Target: sensory rhodopsin transducer from Atribacterota, possibly a single domain of the protein.

Target sequence: MAIGKKVWVIPDGELPRKELGRWDSHEAIMILNTNPFEVKIRVTVYFKDQEPVEGIILKLGAKRMFDFRVDRPEEFGGYAMPAGKAYSLVLSCDHPIVVEYSRLLSLGECFGMFTTIPYFEEEIN

Starting minibinder, 85 residues: GRKAERALDEDLRAARVFMKANGVSDEAMDYVEESVRSFVNAYANAGQPVNIMFMPSGEPSEEIARLQREAAEAFQNYKEVHARQ

Predicted structure:
Amino acid sequence: MAIGKKVWVIPDGELPRKELGRWDSHEAIMILNTNPFEVKIRVTVYFKDQEPVEGIILKLGAKRMFDFRVDRPEEFGGYAMPAGKAYSLVLSCDHPIVVEYSRLLSLGECFGMFTTIPYFEEEIN
Amino acid sequence: GRKAERALDEDLRAARVFMKANGVSDEAMDYVEESVRSFVNAYANAGQPVNIMFMPSGEPSEEIARLQREAAEAFQNYKEVHARQ
Repeated sequence: MAIGKKVWVIPDGELPRKELGRWDSHEAIMILNTNPFEVKIRVTVYFKDQEPVEGIILKLGAKRMFDFRVDRPEEFGGYAMPAGKAYSLVLSCDHPIVVEYSRLLSLGECFGMFTTIPYFEEEIN
Repeated sequence: GRKAERALDEDLRAARVFMKANGVSDEAMDYVEESVRSFVNAYANAGQPVNIMFMPSGEPSEEIARLQREAAEAFQNYKEVHARQ
């Protein structure tokens, strides 16, 4: 039985503008694919002041999870997300997936980790 | 609402004490507070489950571990208040 939803929305993201700690501050999208086949996840990036970026594809193998780093183009469908710029994401997949969004801020001898299960719908309306 | 904003303010003051004990400057903490409020507004206010944790980069002392548990409890309470909307 497939688990999850086909459409996910991350309304507020922004790659950290500055890093002052021991670790690399970043954002990631953790995706779980419980299907017995590889899935393709289509990503559209929205900004406040430019047209959306379309055509980003994330691939995730059968019965696997992966934490796609938004700050690493090689993990984010080849797209180089600008740092310090607010964005939103719409993820869509022909099959159900489960998504978690995280933000890690490295600060001094400490770090903060922000996680959420973002908004979802069964399909695009 | 106003009650939820006061609770967040209190939790952030406690988090500042913890973060400063771990070498985080007031300037960096101001950035952290902005990041927390933005995240809460974007997700918790929309009814999504949110978890926010602060941890030392090395091994925590017993006092740090206690503060971490207290901070986690405070953010869980905030999420429950907003989930009722």

All structures and effects on binding described here are computed, and none has been measured by experiment.

## Variant 1: F39D

The mutation is F39D, and predicted binding is weakened relative to the incumbent, the best design so far, which here is the starting sequence. Binder Phe39, on helix 2, rests against target Tyr101, Phe114, Thr115 and Thr116. With aspartate there, the model cannot place the binder reliably, so the new contacts are unknown. A short, charged side chain is probably a poor substitute for a ring on this partly aromatic surface, where it would have to shed water with little in return. Phe39 stays.

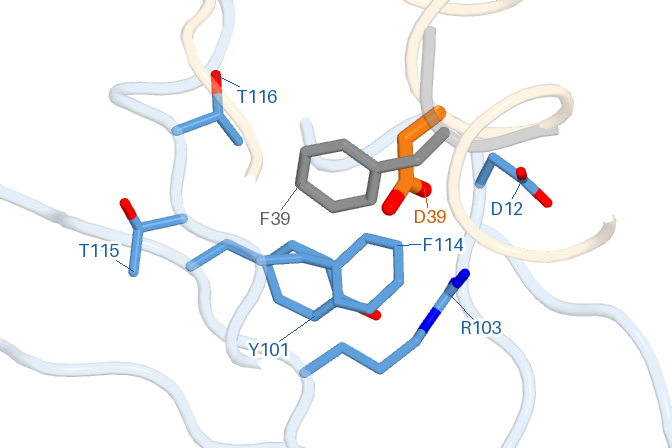
F39D laid onto the earlier design's pose, with the old side chain in gray, the new one in orange, and target residues including Tyr101, Phe114 and Thr116 in blue. Throughout, dashed lines are the polar contacts of just the one model drawn; the text follows the consensus of the predictions, so the two can differ.

## Variant 2: F39M

Given F39M, the model expects diminished binding. Methionine keeps this helix 2 position hydrophobic, but the complex is again too uncertain to read contacts from. The inference is that nonpolar character alone is not enough beside target Tyr101 and Phe114, and that a flexible chain does not replace a flat, rigid ring. The incumbent is unchanged.

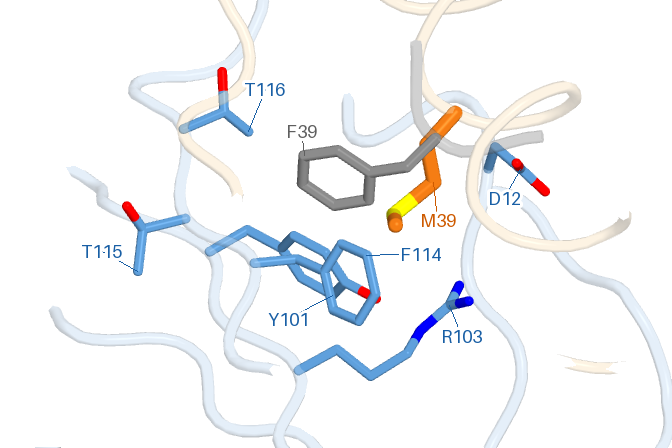
F39M near target Tyr101, Phe114, Thr115 and Thr116.

## Variant 3: M55L

According to the structural model, M55L leaves binding about the same. Binder Met55, on strand 1, forms a backbone-to-backbone hydrogen bond with target Phe111 and also lies against that residue. Leucine could in principle preserve both interactions, since it has the same backbone groups and a nonpolar side chain. The variant has no trustworthy placement on the target, however, so this is weak evidence of tolerance. Met55 is retained.

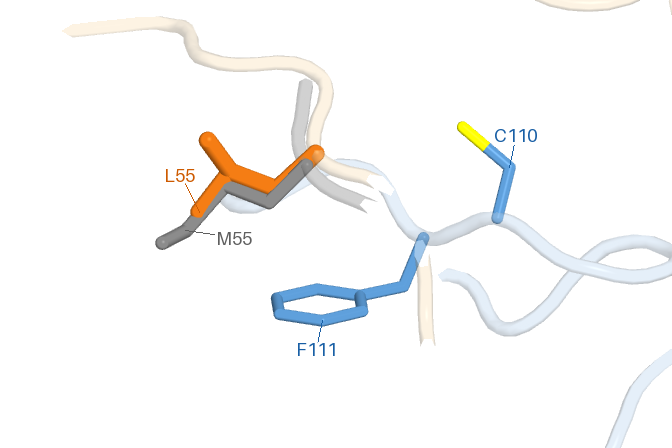
M55L beside target Cys110 and Phe111.

## Variant 4: F39I

F39I on the binder sends predicted binding down against the incumbent. The contacts of Phe39 with target Tyr101, Phe114, Thr115 and Thr116 give way to an unresolved binding mode. Isoleucine is hydrophobic, but it branches close to the backbone and has a shorter reach, so it may fail to cover the surface that the ring spans. The mutation is dropped.

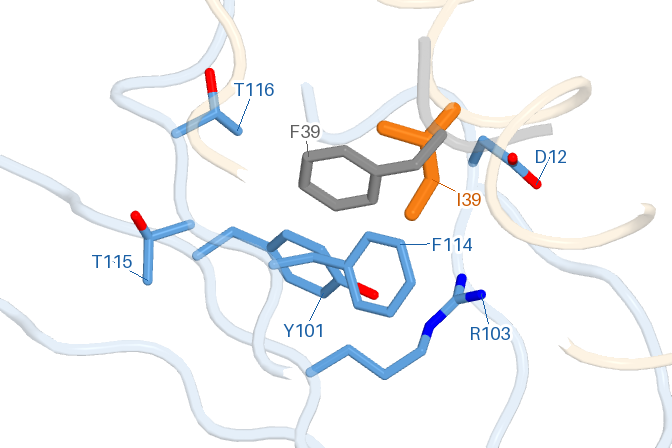
F39I with target Tyr101, Arg103, Phe114 and Thr116.

## Variant 5: A28V

The model's output for A28V is essentially unaltered binding. Binder Ala28, on helix 2, only grazes target Leu107, and valine does the same. The added methyl groups make no firmer contact, which suggests that this position is too peripheral for a small increase in size to matter. Ala28 remains.

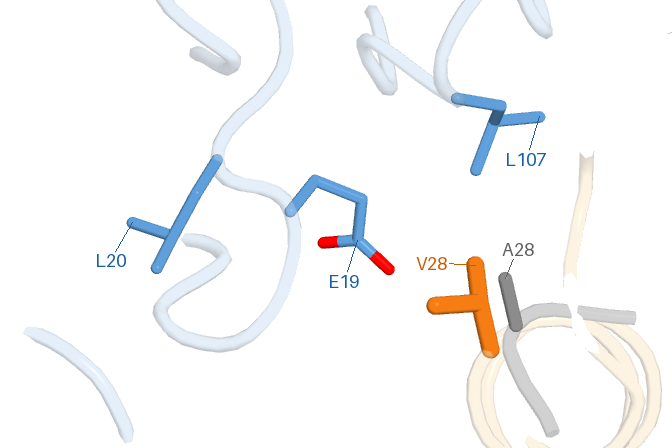
A28V near target Glu19, Leu20 and Leu107.

## Variant 6: Y43H

For the mutation Y43H, the predicted binding call is roughly unchanged relative to the incumbent. Binder Tyr43, on helix 2, sits against target Pro11, Asp12, Tyr101 and Thr116, and hydrogen bonds to the backbone of Asp12. Histidine also offers a ring that can hydrogen bond, though with less reach. The model does not settle on a dependable complex, so it is unclear whether histidine takes over either role. Tyr43 stays.

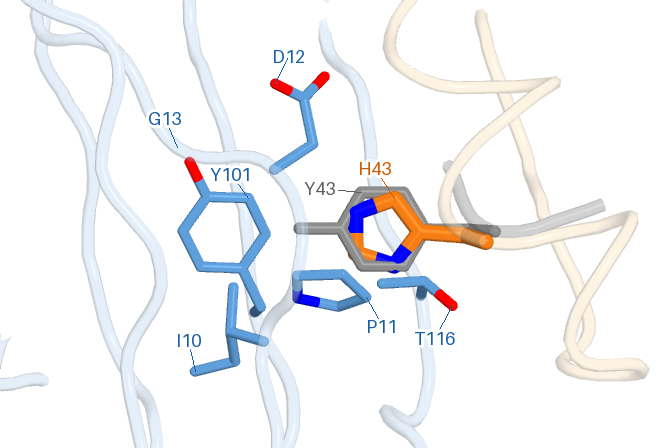
Y43H among target Pro11, Asp12, Tyr101 and Thr116.

## Variant 7: V36Y

Given V36Y, the model expects poorer binding. Binder Val36, on helix 2, makes a compact hydrophobic contact with target Phe114. Tyrosine is much larger and carries a hydroxyl, and with it the binder's position becomes uncertain. Crowding against Phe114 or within the binder is a plausible cause, though there is no reliable structure to confirm it. Val36 is kept.

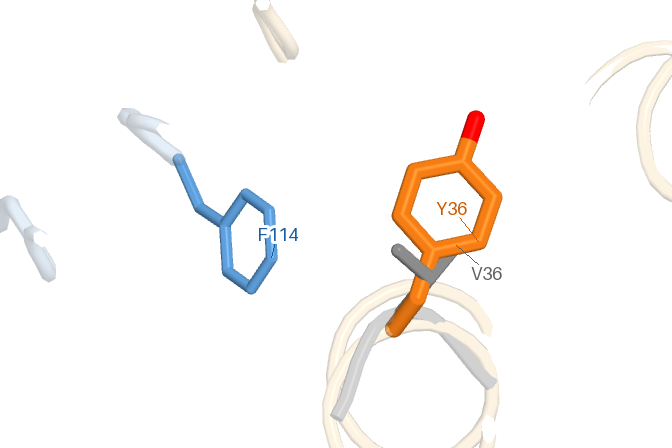
V36Y beside target Phe114.

## Variant 8: F39Y

According to the structural model, F39Y decreases binding to the target. Tyrosine keeps the ring that meets target Tyr101, Phe114, Thr115 and Thr116 in the incumbent and adds only a hydroxyl, yet it yields no credible arrangement of the complex. The hydroxyl may lack room or a hydrogen-bonding partner. With aspartate, methionine and isoleucine also predicted to bind less well, the site appears to select for both the shape and the nonpolar character of phenylalanine. Phe39 stays.

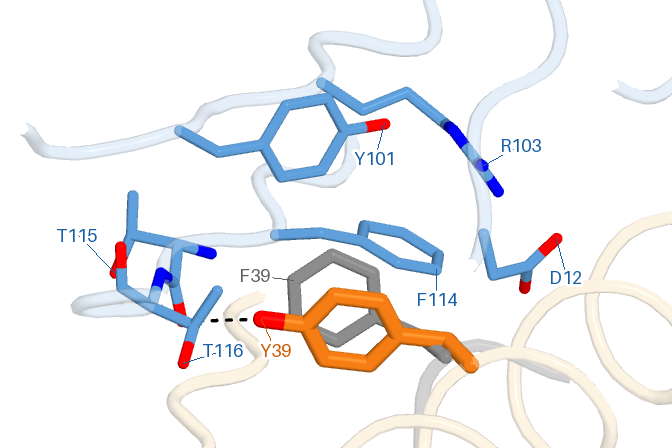
F39Y near target Asp12, Tyr101, Arg103 and Phe114.

## Variant 9: S57M

S57M on the binder sends predicted binding sharply up against the incumbent. Binder Ser57 lies in the loop after strand 1, where it touches target Glu109, pairs with it backbone to backbone, and makes further hydrogen bonds to the backbones of Glu109 and Cys110. Methionine keeps the backbone pairing and gives up those further bonds. In exchange, it lies against target Trp23, Cys110 and Phe111 as well as Glu109.

The added nonpolar contact probably outweighs the lost hydrogen bonds, whose partners can often be satisfied by water instead. This variant becomes the incumbent.

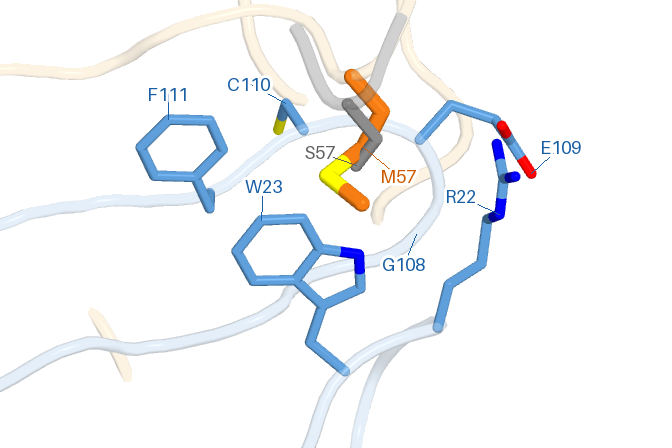
S57M with target Trp23, Glu109, Cys110 and Phe111.

## Variant 10: V17L

The model's output for V17L is greatly improved binding. Binder position 17, on helix 1, has no persistent contact with the target as either valine or leucine. Elsewhere, binder Val32 gains a contact with target Leu105, while binder Met19 loses one with target Cys110.

These small shifts do not explain so large a change. Leucine generally suits a helix better than valine, so it may steady the binder's fold and help present the binding surface. V17L joins S57M in the new incumbent.

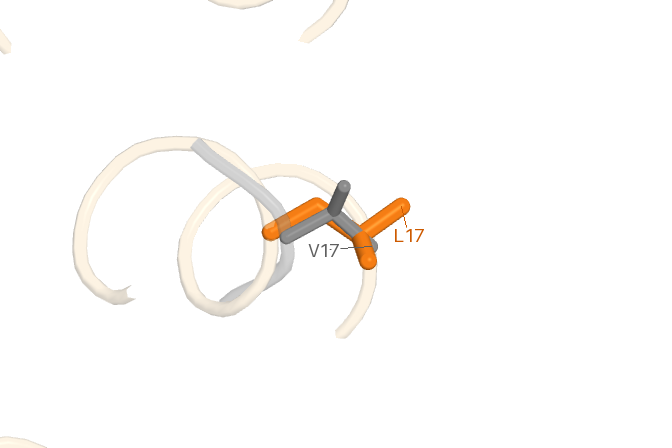
V17L, with no target residue close enough to be drawn.

## Variant 11: D11F and K79L

The mutations are D11F and K79L, and predicted binding is strongly improved relative to the incumbent. Binder position 11 is on helix 1 and position 79 on helix 3, and neither holds a lasting contact with the target before or after. At the interface, binder Ser35 gains a contact with target Phe114 and binder Phe54 loses one with the same residue, which hardly accounts for the result.

Both mutations replace a charged side chain with a hydrophobic one, so better packing within the binder is a possible explanation. Neither is tested alone, and the gain belongs to the pair. Both are carried into the new incumbent.

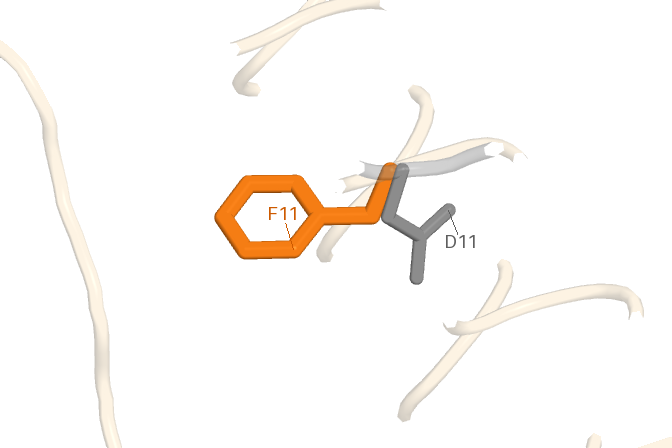
D11F, with no target residue near enough to appear.

## Variant 12: N22K

Given N22K, the model expects binding to be largely unaltered. Binder Asn22, on helix 1, touches target Cys110. The longer lysine keeps that contact and also reaches target Glu109, but forms no salt bridge with it. Merely bringing a positive side chain next to this glutamate appears to add little. Asn22 is retained.

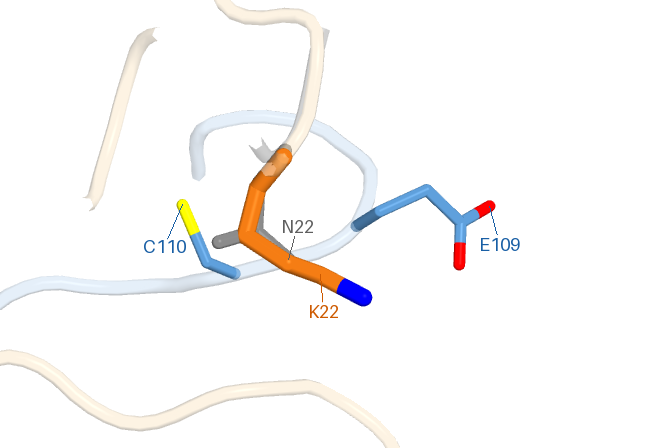
N22K beside target Glu109 and Cys110.

## Variant 13: A42K

According to the structural model, A42K reduces binding to the target. Binder Ala42, on helix 2, sits against target Asp12. Lysine does too, without forming the salt bridge that the opposite charges might suggest. Further along the helix, binder Tyr31 loses its contact with target Pro16, and the backbone of binder Ser35 loses its hydrogen bond to target Arg103. The longer side chain may nudge helix 2 out of its close fit. Ala42 stays.

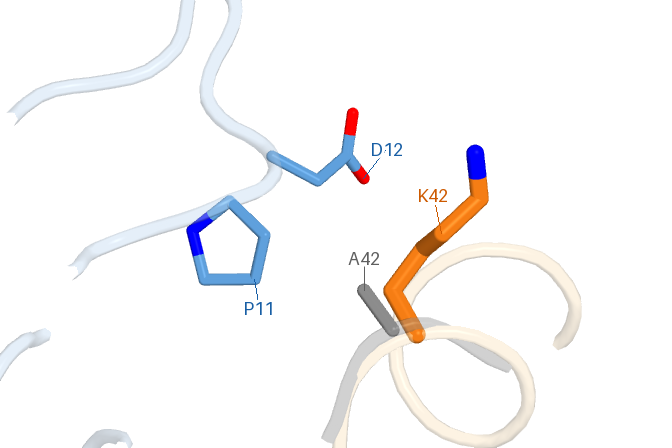
A42K next to target Pro11 and Asp12.

## Variant 14: N22R and V50K

N22R and V50K on the binder send predicted binding steeply down against the incumbent. On helix 1, Arg22 keeps the contact that asparagine has with target Cys110, and adds a contact, a salt bridge and a hydrogen bond with target Glu109, the last to its backbone. On strand 1, position 50 only brushes target Thr115 and Thr116, whether as valine or lysine.

Helix 2 fares less well. Binder Ala42 gains a contact with target Pro11, but Tyr43 loses its packing against target Asp12 and Tyr101, and the Ser35 backbone loses its bond to target Arg103. Valine favors strand structure, so replacing it could unsettle this region, although the two mutations cannot be separated here. A new salt bridge evidently does not guarantee a better prediction. Neither mutation is kept.

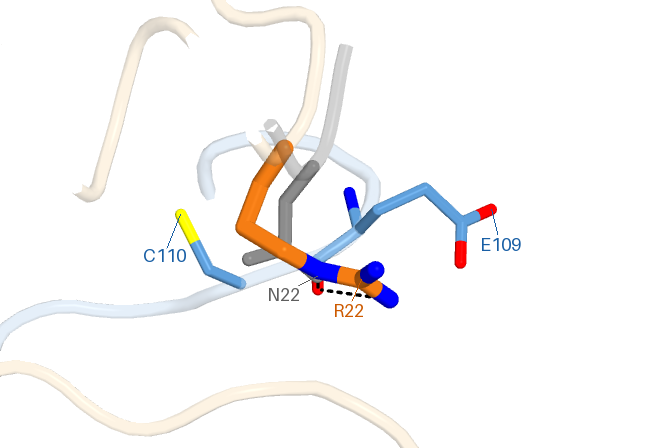
N22R with target Glu109 and Cys110.

## Variant 15: N22P and V24Y

The model's output for N22P with V24Y is impaired binding. Binder Pro22 loses the contact of asparagine with target Cys110 and only skims Glu109. In the adjoining loop, binder Tyr24 keeps the contact of valine with target Leu107, adds Cys110, and hydrogen bonds to the backbones of Leu107, Gly108 and Glu109.

Proline lacks the amide hydrogen that a helix uses and may distort the end of helix 1, while tyrosine's extra bulk could carry its own cost. Neither is isolated, so the cause remains open. The incumbent stands.

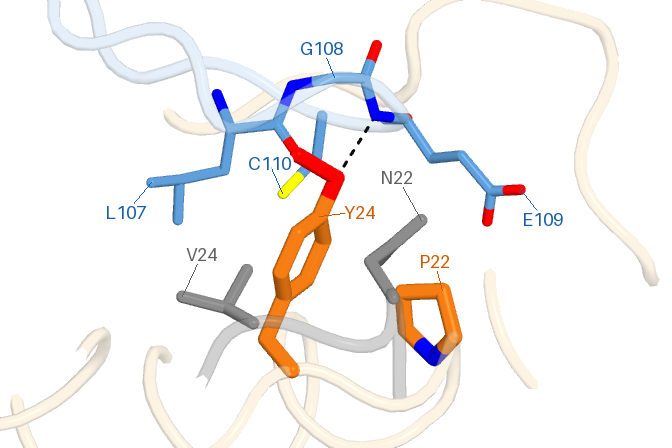
V24Y and N22P beside target Leu107, Gly108, Glu109 and Cys110.

## Variant 16: M57T

For the mutation M57T, the predicted binding call is about level with the incumbent. In the incumbent, binder Met57 pairs with the backbone of target Glu109 and lies against Glu109, Cys110 and Phe111; the earlier Trp23 contact is no longer seen. Threonine keeps the pairing and the Glu109 and Cys110 contacts, loses Phe111, and adds a hydrogen bond to the Glu109 backbone.

A long side chain is therefore not essential in this background. Methionine and threonine both offer more nonpolar surface than serine and both rest against Cys110, which may be the feature that matters. Met57 stays.

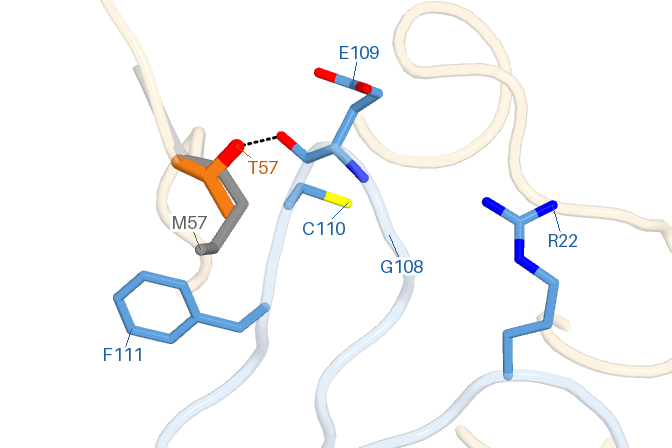
M57T near target Glu109, Cys110 and Phe111.

## Resulting design

The best design overall is variant 11, which carries D11F, V17L, S57M and K79L. Its predicted binding is far better than that of the starting design, and its interface is modelled with confidence.

Final sequence: GRKAERALDEFLRAARLFMKANGVSDEAMDYVEESVRSFVNAYANAGQPVNIMFMPMGEPSEEIARLQREAAEAFQNYLEVHARQ

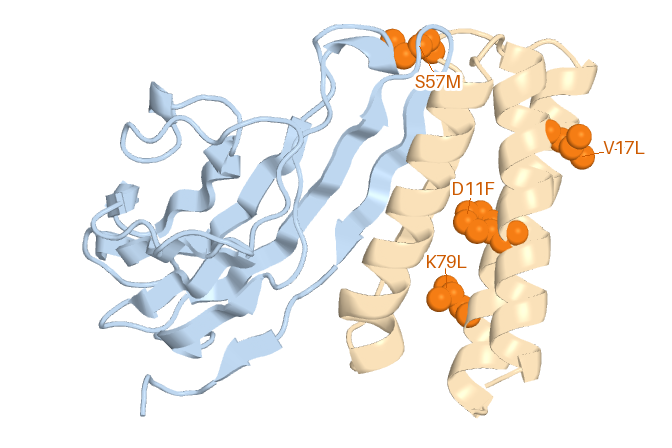
The whole final complex, with the target in pale blue, the binder in pale orange, and side chains that differ from the start as orange spheres.

## What this target wants

The predictions favor a binder that lays a strand along the target's own. Binder Asn51, Met53 and Met55 pair through their backbones with target Thr115, Met113 and Phe111, flanked by bonds from Pro49 to Thr116 and from Met57 to Glu109. Position 57 does well with methionine, and threonine appears comparable.

Helix 2 supplies much of the side-chain fit. The model prefers phenylalanine at 39, against target Tyr101 and Phe114, a compact valine at 36, and a small alanine at 42. Binder Ser35 and Ser38 hydrogen bond to target Arg103 and Asp12, and Tyr43 combines ring contacts with a bond to the Asp12 backbone. Binder Phe18, Met19, Val24, Tyr31 and Val32 together cover target Leu105, Leu107 and Cys110, though most are untested individually. Away from the interface, the predictions favor Leu17 and the pair Phe11 and Leu79, possibly because they support the fold.

The predictions argue against replacing Phe39, even with tyrosine, against tyrosine at 36 or lysine at 42, and against the pairs N22R with V50K and N22P with V24Y. Positive side chains placed beside target Asp12 or Glu109 bring no predicted gain in these variants.